Redesigning a minibinder against a bacterial GIY-YIG domain-containing protein

The target was a bacterial GIY-YIG domain-containing protein, with the sequence: MVRQRSWSVYLVRCGDGALYTGITTDVSRRFAQHQQNGGKGAKYLRGKGPLQIVFKKEIGRRGLALRIERKIKRLSKGRKEELIEQDDMIKHMVTQAKEEPGSLACRA

The starting minibinder was: SERRLDRIERRLRRIAREIVRAQDRGEPGIAREATRDLRAVLRDLERLHRAGGVSERYRRLRRFAIFLAENAPVPEELERPFNRALLALYLLPQ

Modelled complex:
């Protein structure tokens, strides 16, 4: 039986103040990969240190996490900063995403 | 269309066994071939959906495919095209 995995969305602050958005099943492991400057981290983050996790939230299913990631990437930097500082903003985004027409209404 | 769904179902069942094996052995990812095949199935289901092939069997196989794609450990170098295929199918109206 295939076992379920839970996905989180996270934001990384770069040394120049820029924000990177990603999803993963293990934020600590993924962040360590980004910090190593090896081939395993995101290409965008190479040479952008020092890096810091400034936001993370467990979302659940990968499809929903991908939808949330897409919405966050479309936000202005100012709106991403607001997301980091306001606990209720991500909750509203998740609720809105679940209410939109989508393929995962028939969850097990 | 039934022959197409038969092929999709067989591919999904094979991929499911590979995911279970990887999970049971603690492996970080399934084989690259299985990852590409699952991505291809997601794309095939999207094409079927857009062509109006939304039978009850289609909907069941779509749910199964999305479930596998959500839980498959995917090699990092294949994640970007895989995620695009999953999201495209996920966003189609039901």
């Amino acid at each position: 039986m295939v076992r379920q995995r839970s996905w989180s969305v996270y934001l990384v602050r770069c040394g120049d103040g820029a924000l990177y958005t990603g999803i993963t099943t293990d934020v600590s492991r993924r962040f360590a990969q980004h910090q190593q400057n090896g081939g395993k981290g995101a290409k965008y983050l190479r040479g952008k240190g020092p890096l810091q996790i400034v936001f993370k939230k467990e979302i659940g299913r990968r499809g929903l996490a991908l939808r949330i990631e897409r919405k966050i990437k479309r936000l202005s930097k100012g709106r991403k900063e607001e997301l980091i500082e306001q606990d209720d903003m991500i909750k509203h985004m998740v609720t809105q995403a679940k209410e939109e027409p989508g393929s995962l209404a028939c969850r097990a | 269309s039934e022959r197409r769904l038969d092929r999709i179902e067989r591919r999904l069942r094979r991929i499911a066994r590979e995911i279970v094996r990887a999970q049971d052995r603690g492996e970080p990812g399934i084989a690259r071939e299985a990852t590409r095949d699952l991505r291809a199935v997601l794309r095939d289901l999207e094409r079927l959906h857009r062509a109006g092939g939304v039978s009850e069997r289609y909907r069941r196989l779509r749910r199964f495919a999305i479930f596998l794609a959500e839980n498959a450990p995917v090699p990092e170098e294949l994640e970007r095209p895989f995620n695009r295929a999953l999201l495209a199918l996920y966003l189609l109206p039901q």

All structures and binding outcomes here were predicted, and none was tested by experiment.

The first mutant changed binder E to L at position 70, and predicted binding fell sharply. E70, on helix 3, had lain against target R61 and R62, forming a salt bridge with R61 and hydrogen bonds to the G63 backbone and, through its own backbone, to W7. The mutant could not be placed reliably on the target, probably because leucine offered neither a negative charge nor a side-chain hydrogen bond acceptor.

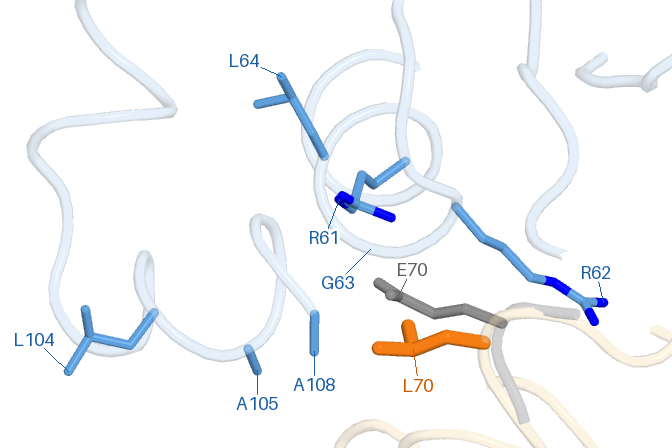
E to L at position 70 near target R61, R62 and G63, with the old side chain gray, the new one orange and target residues blue. These views use one predicted model apiece and draw its polar contacts as dashes; a bond that most other predictions lack is treated as absent in the text.

With L to D at position 89, predicted binding trailed far behind that of the parent sequence. L89, on helix 4, had made no consistent contact with the target, so lost contacts did not explain the poorly defined complex. Aspartate is a weak helix former and costly to bury, and it may have disturbed the binder's own packing.

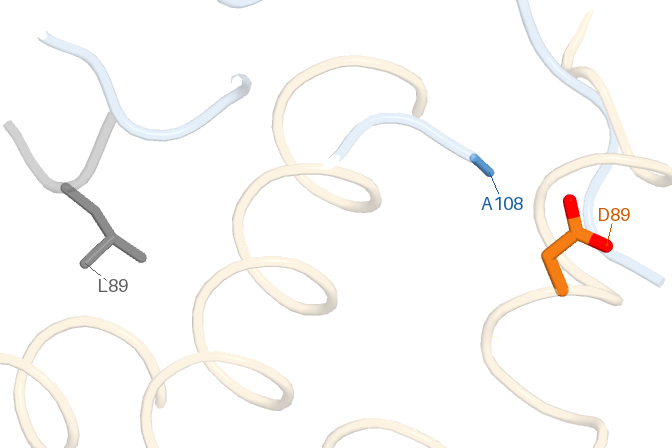
L to D at position 89, with target A108.

When F to I at position 67, E to L at position 70 and L to E at position 89 were modeled together, the complex was severely destabilized. F67 had rested on target V2 and Q4, E70 had engaged target R61 through G63, and L89 had lacked a regular partner. Leucine at 70 had already been damaging alone, so the other two changes could not be judged.

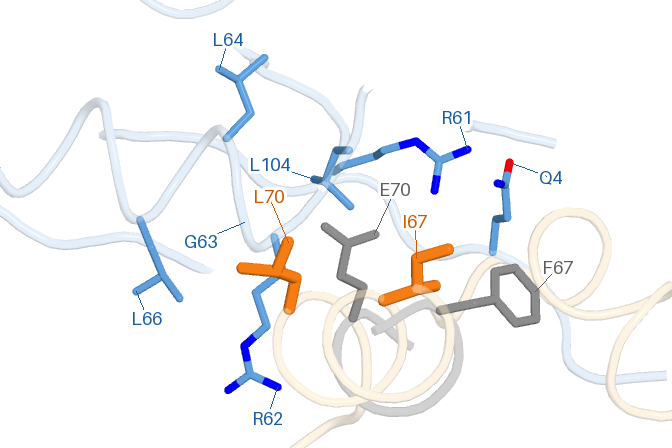
E to L at position 70 and F to I at position 67, with target Q4, R61, R62 and G63.

The mutant with L to Y at position 92 was expected to bind about as well as the parent sequence. This loop leucine had only grazed target G102, and tyrosine found no lasting partner. Binder E70 and A72 gained hydrogen bonds with target R62, while F67 lost its packing against target Q4, and Y90 and L91 theirs against target R67. The gains and losses apparently balanced, and the change was not kept.

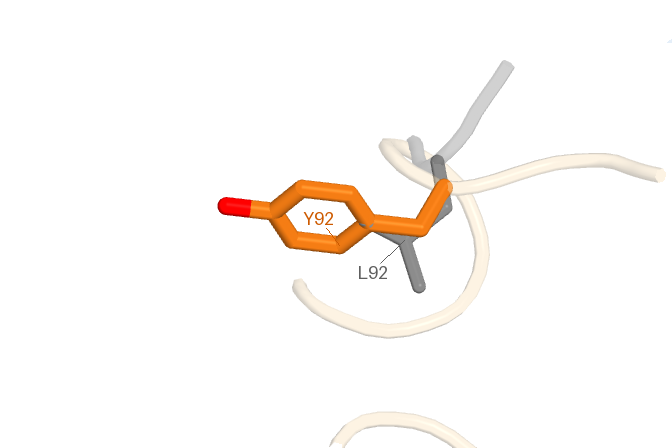
L to Y at position 92, with no target residue near enough to draw.

Computed binding after E to W at position 70 was greatly reduced, and no convincing complex emerged. Tryptophan can stack against arginine, but like leucine it could not replace the carboxylate's bonds to target R61 and G63. The site seemed to need polar complementarity more than hydrophobic surface.

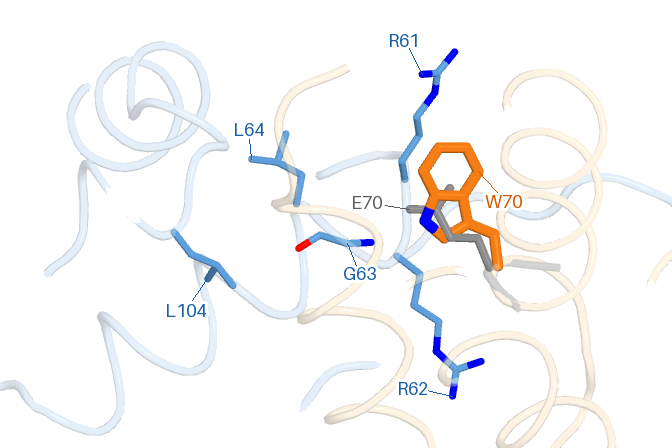
E to W at position 70, with target R61, R62 and G63.

With Y to L at position 90, predicted binding surpassed that of the parent sequence. The helix 4 tyrosine had spread across target G63, L64, R67 and S103. Leucine kept the G63 contact, and its backbone formed a hydrogen bond to R67. Binder A72 also gained a backbone hydrogen bond to target R62, although L68 and L91 lost their packing against target V2 and R67, respectively. The smaller side chain may have let the helix seat better. This mutant became the parent sequence.

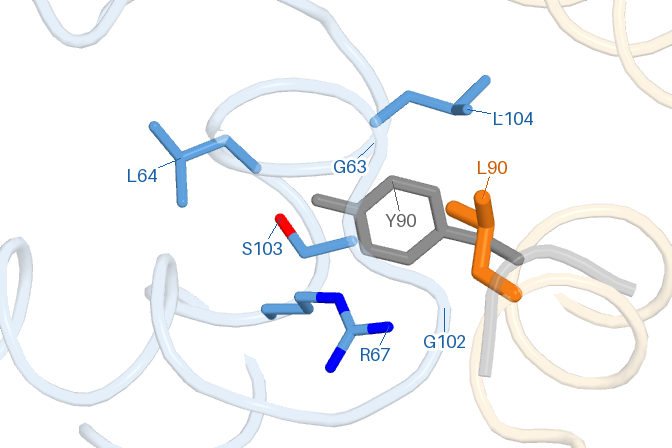
Y to L at position 90, with target G63, L64, R67 and S103.

Modeling Q to T at position 23, N to L at position 71 and F to Q at position 82 strongly destabilized the complex. Q23 had made hydrogen bonds with target R3, N71 had lain along target V2 to Q4 and bonded to the R5 backbone, and F82 had leaned on target R62. Threonine lacks glutamine's reach and leucine lacks asparagine's amide, so the hold on the target's N-terminal segment plausibly suffered, though no single change could be blamed.

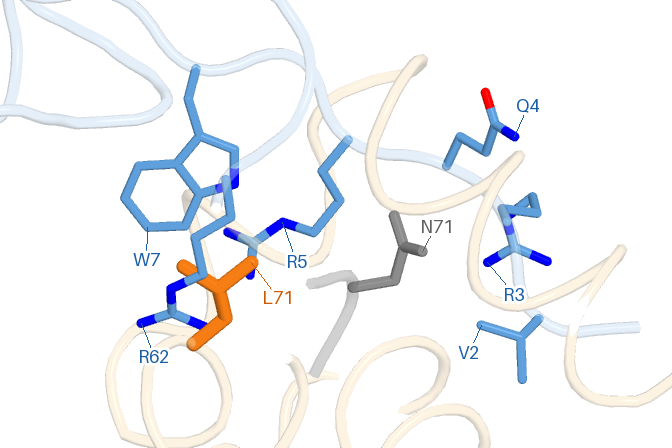
N to L at position 71, with target V2, R3, Q4 and R5.

The mutant combining D to Y at position 24 with I to M at position 66 was expected to bind far less avidly than the parent sequence. D24 had formed a salt bridge with target R3, and I66 had made hydrophobic contact with target L104. Either the lost charge or the more flexible methionine could have been responsible.

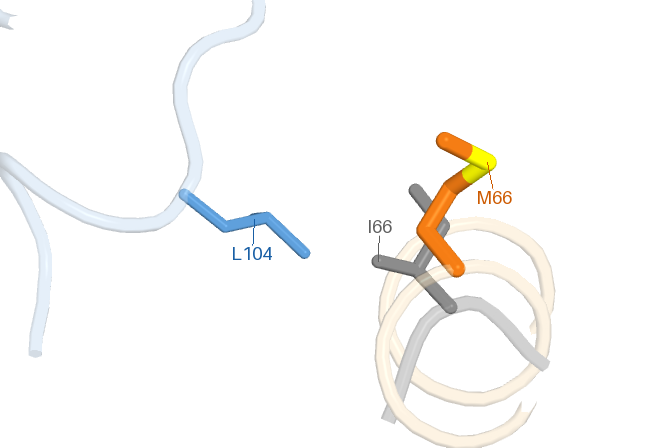
I to M at position 66, with target L104.

After F to H at position 82, predicted binding dropped steeply. The phenyl ring had sat against target R62, and with the smaller, more polar histidine the binder found no well-defined position. Weaker packing against the arginine may have mattered in this sequence background, but that contact alone was a thin explanation for so large a loss.

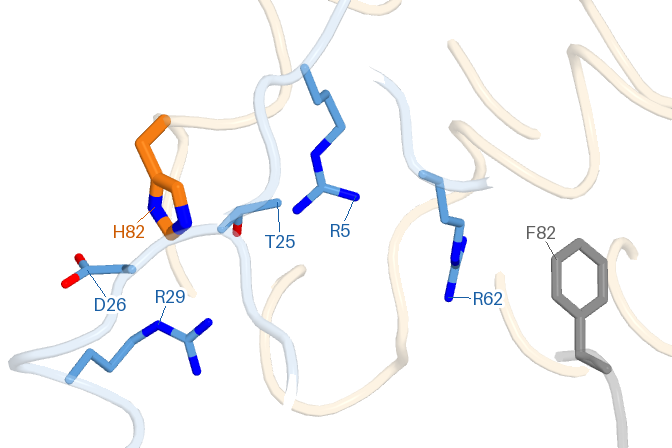
F to H at position 82, with target R5, D26, R29 and R62.

With D to Y at position 24 and A to K at position 69, computed binding fell far short of that of the parent sequence. The tyrosine again removed the acidic partner of target R3. A69 had bonded to target R62 through its backbone, and lysine would have brought bulk and positive charge near that arginine. Both changes looked electrostatically unfavorable, but their effects were not separated.

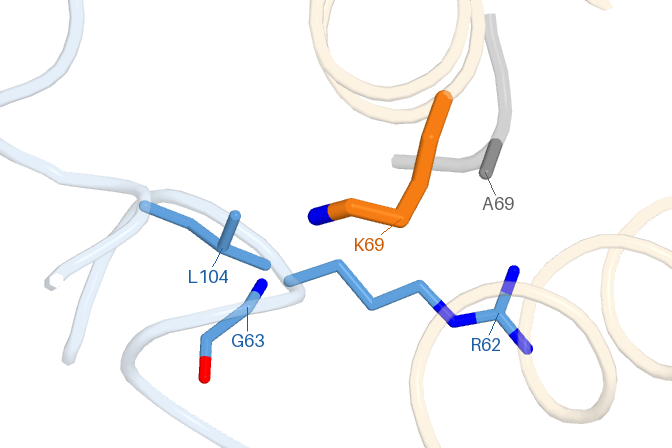
A to K at position 69, with target R62, G63 and L104.

When A to D at position 69 and N to L at position 71 were modeled, the complex was greatly destabilized. An acid near target R62 might have seemed attractive, but A69 had used its backbone there, and a larger side chain may not have fitted. Leucine also removed the amide that had bonded to the target R5 backbone, which could have accounted for the loss by itself.

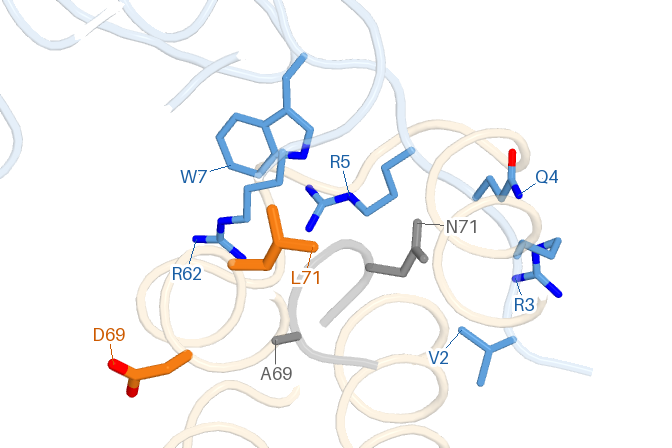
N to L at position 71 and A to D at position 69, with target Q4, R5 and R62.

The mutant with N to F at position 83 and Q to L at position 94 was predicted to bind much more weakly than the parent sequence. N83 had made a hydrogen bond to target R62 while resting on L66, and the terminal Q94 had contacted target G102. A bulky ring in place of the N83 amide seemed the likelier cause, although it was not tested alone.

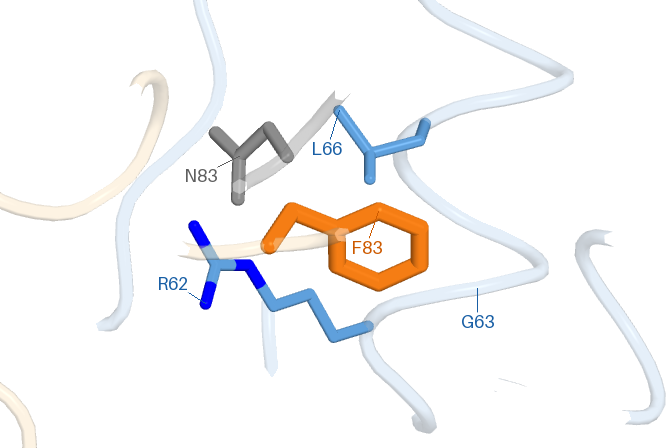
N to F at position 83, with target R62, G63 and L66.

Predicted binding after E to F at position 70 and L to Y at position 91 was much reduced. In the parent sequence, E70 had lain against target R61 and R62 and bonded to the G63 backbone, whereas L91 had only brushed target R67 and R70. The loss matched the earlier hydrophobic replacements of E70 and said little about the tyrosine.

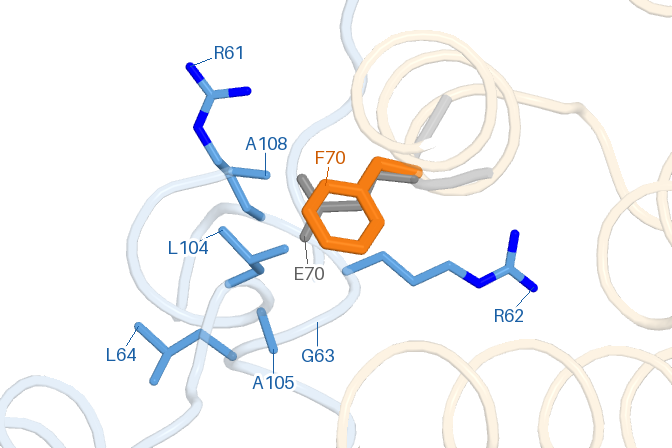
E to F at position 70, with target R61, R62 and G63.

With R to K at binder position 62 and L to D at position 91, computed binding exceeded that of the parent sequence. Binder R62 had just reached target G102, and the lysine made no persistent contact. D91 turned the leucine's glancing contacts into salt bridges with target R67 and R70. These probably drove the gain and outweighed repulsion from nearby target E100, though the aspartate was never tested alone. Both changes were carried forward.

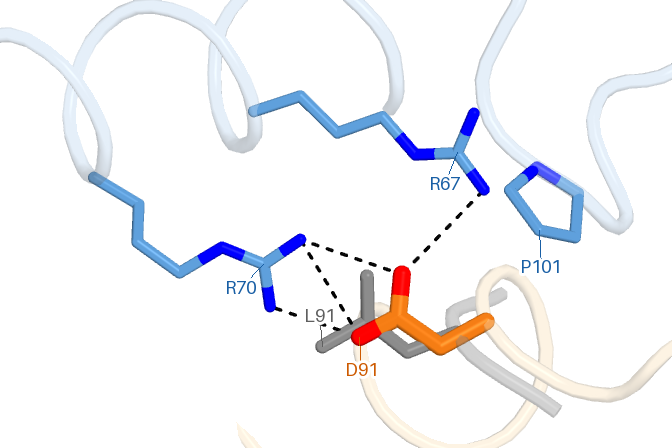
L to D at position 91, with target R67, R70 and P101.

When K to A at binder position 62 was modeled, the stability of the complex was essentially unaffected. Unlike the lysine, alanine settled against target L104, as did binder I66 and L89. This added hydrophobic contact brought no clear benefit, and the parent sequence kept K62.

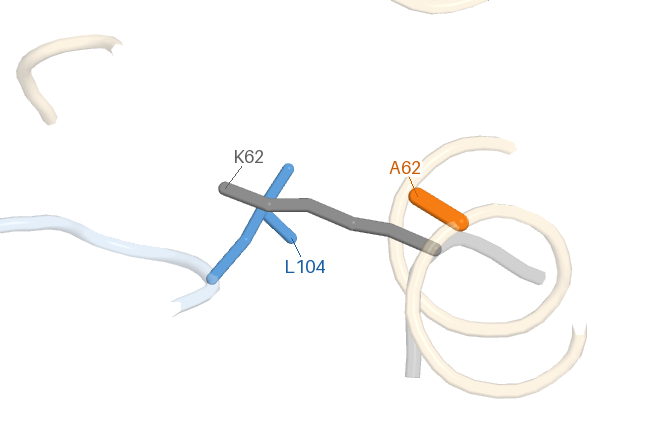
K to A at binder position 62, with target L104.

The mutant with D to R at position 6, F to H at position 82 and R to E at position 84 was expected to bind more avidly than the parent sequence. Positions 6 and 84 had no stable target contact before or after, and H82 only skimmed target R62, where phenylalanine had packed. The contacts did not explain the gain, particularly as H82 alone had been so damaging. E84 may have made helix 4 better suited to the basic target surface, or the D91 salt bridges may have made F82 dispensable. All three changes were kept.

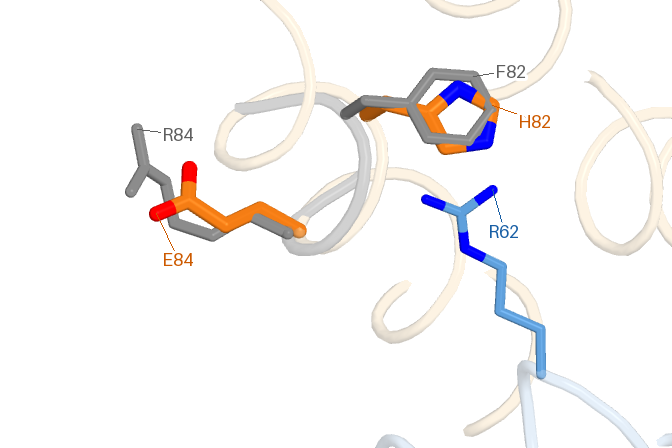
F to H at position 82 and R to E at position 84, with target R62.

After A to Q at position 72, P to E at position 73 and N to I at position 83, predicted binding was severely reduced. The A72 backbone and N83 had both bonded to target R62, and P73 had lightly touched target R5. Isoleucine could not supply the side-chain hydrogen bond, and losing proline may have loosened the loop. Either could explain why no reliable complex was found.

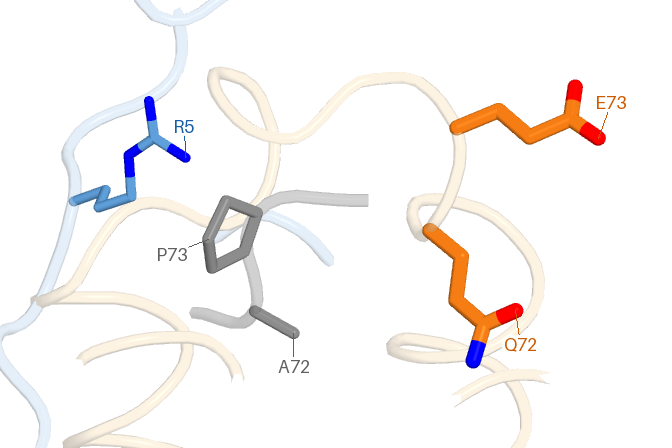
P to E at position 73 and A to Q at position 72, with target R5.

The best design therefore carried D to R at position 6, R to K at position 62, F to H at position 82, R to E at position 84, Y to L at position 90 and L to D at position 91. It was predicted to bind far better than the starting minibinder, through a confidently modeled interface.

Its sequence was: SERRLRRIERRLRRIAREIVRAQDRGEPGIAREATRDLRAVLRDLERLHRAGGVSERYRRLKRFAIFLAENAPVPEELERPHNEALLALLDLPQ

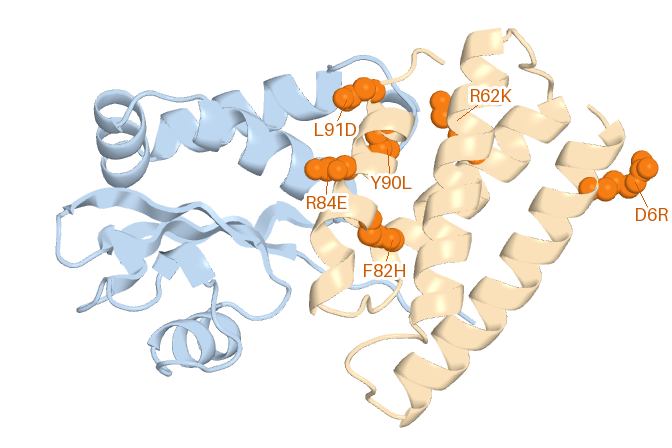
The whole final complex, with the target pale blue, the binder pale orange and side chains that differ from the start as orange spheres.

Overall, the predictions favored a binder that met the target's arginines with acids and hydrogen-bonding groups. At the center, they favored glutamate at binder position 70 for target R61 and G63, with N83 and the A72 backbone holding target R62. Along helix 4, the best design placed leucines at 86, 87 and 90 against target R62, G63, L66 and R67, and aspartate at 91 between target R67 and R70. It held the target's N-terminal segment with hydrophobic I19, V20 and F67 around V2, amides at 23 and 71 for the backbone, and an acid at 24 for R3, although none of these was probed singly.

The predictions argued most clearly against hydrophobic residues at binder position 70 and aspartate at 89, and they preferred leucine to tyrosine at 90. Less directly, they argued against giving up the amides at 23, 71 and 83 or the acid at 24, and against charged residues at 69. Histidine at 82 was tolerated only alongside other changes, which included a more acidic helix 4.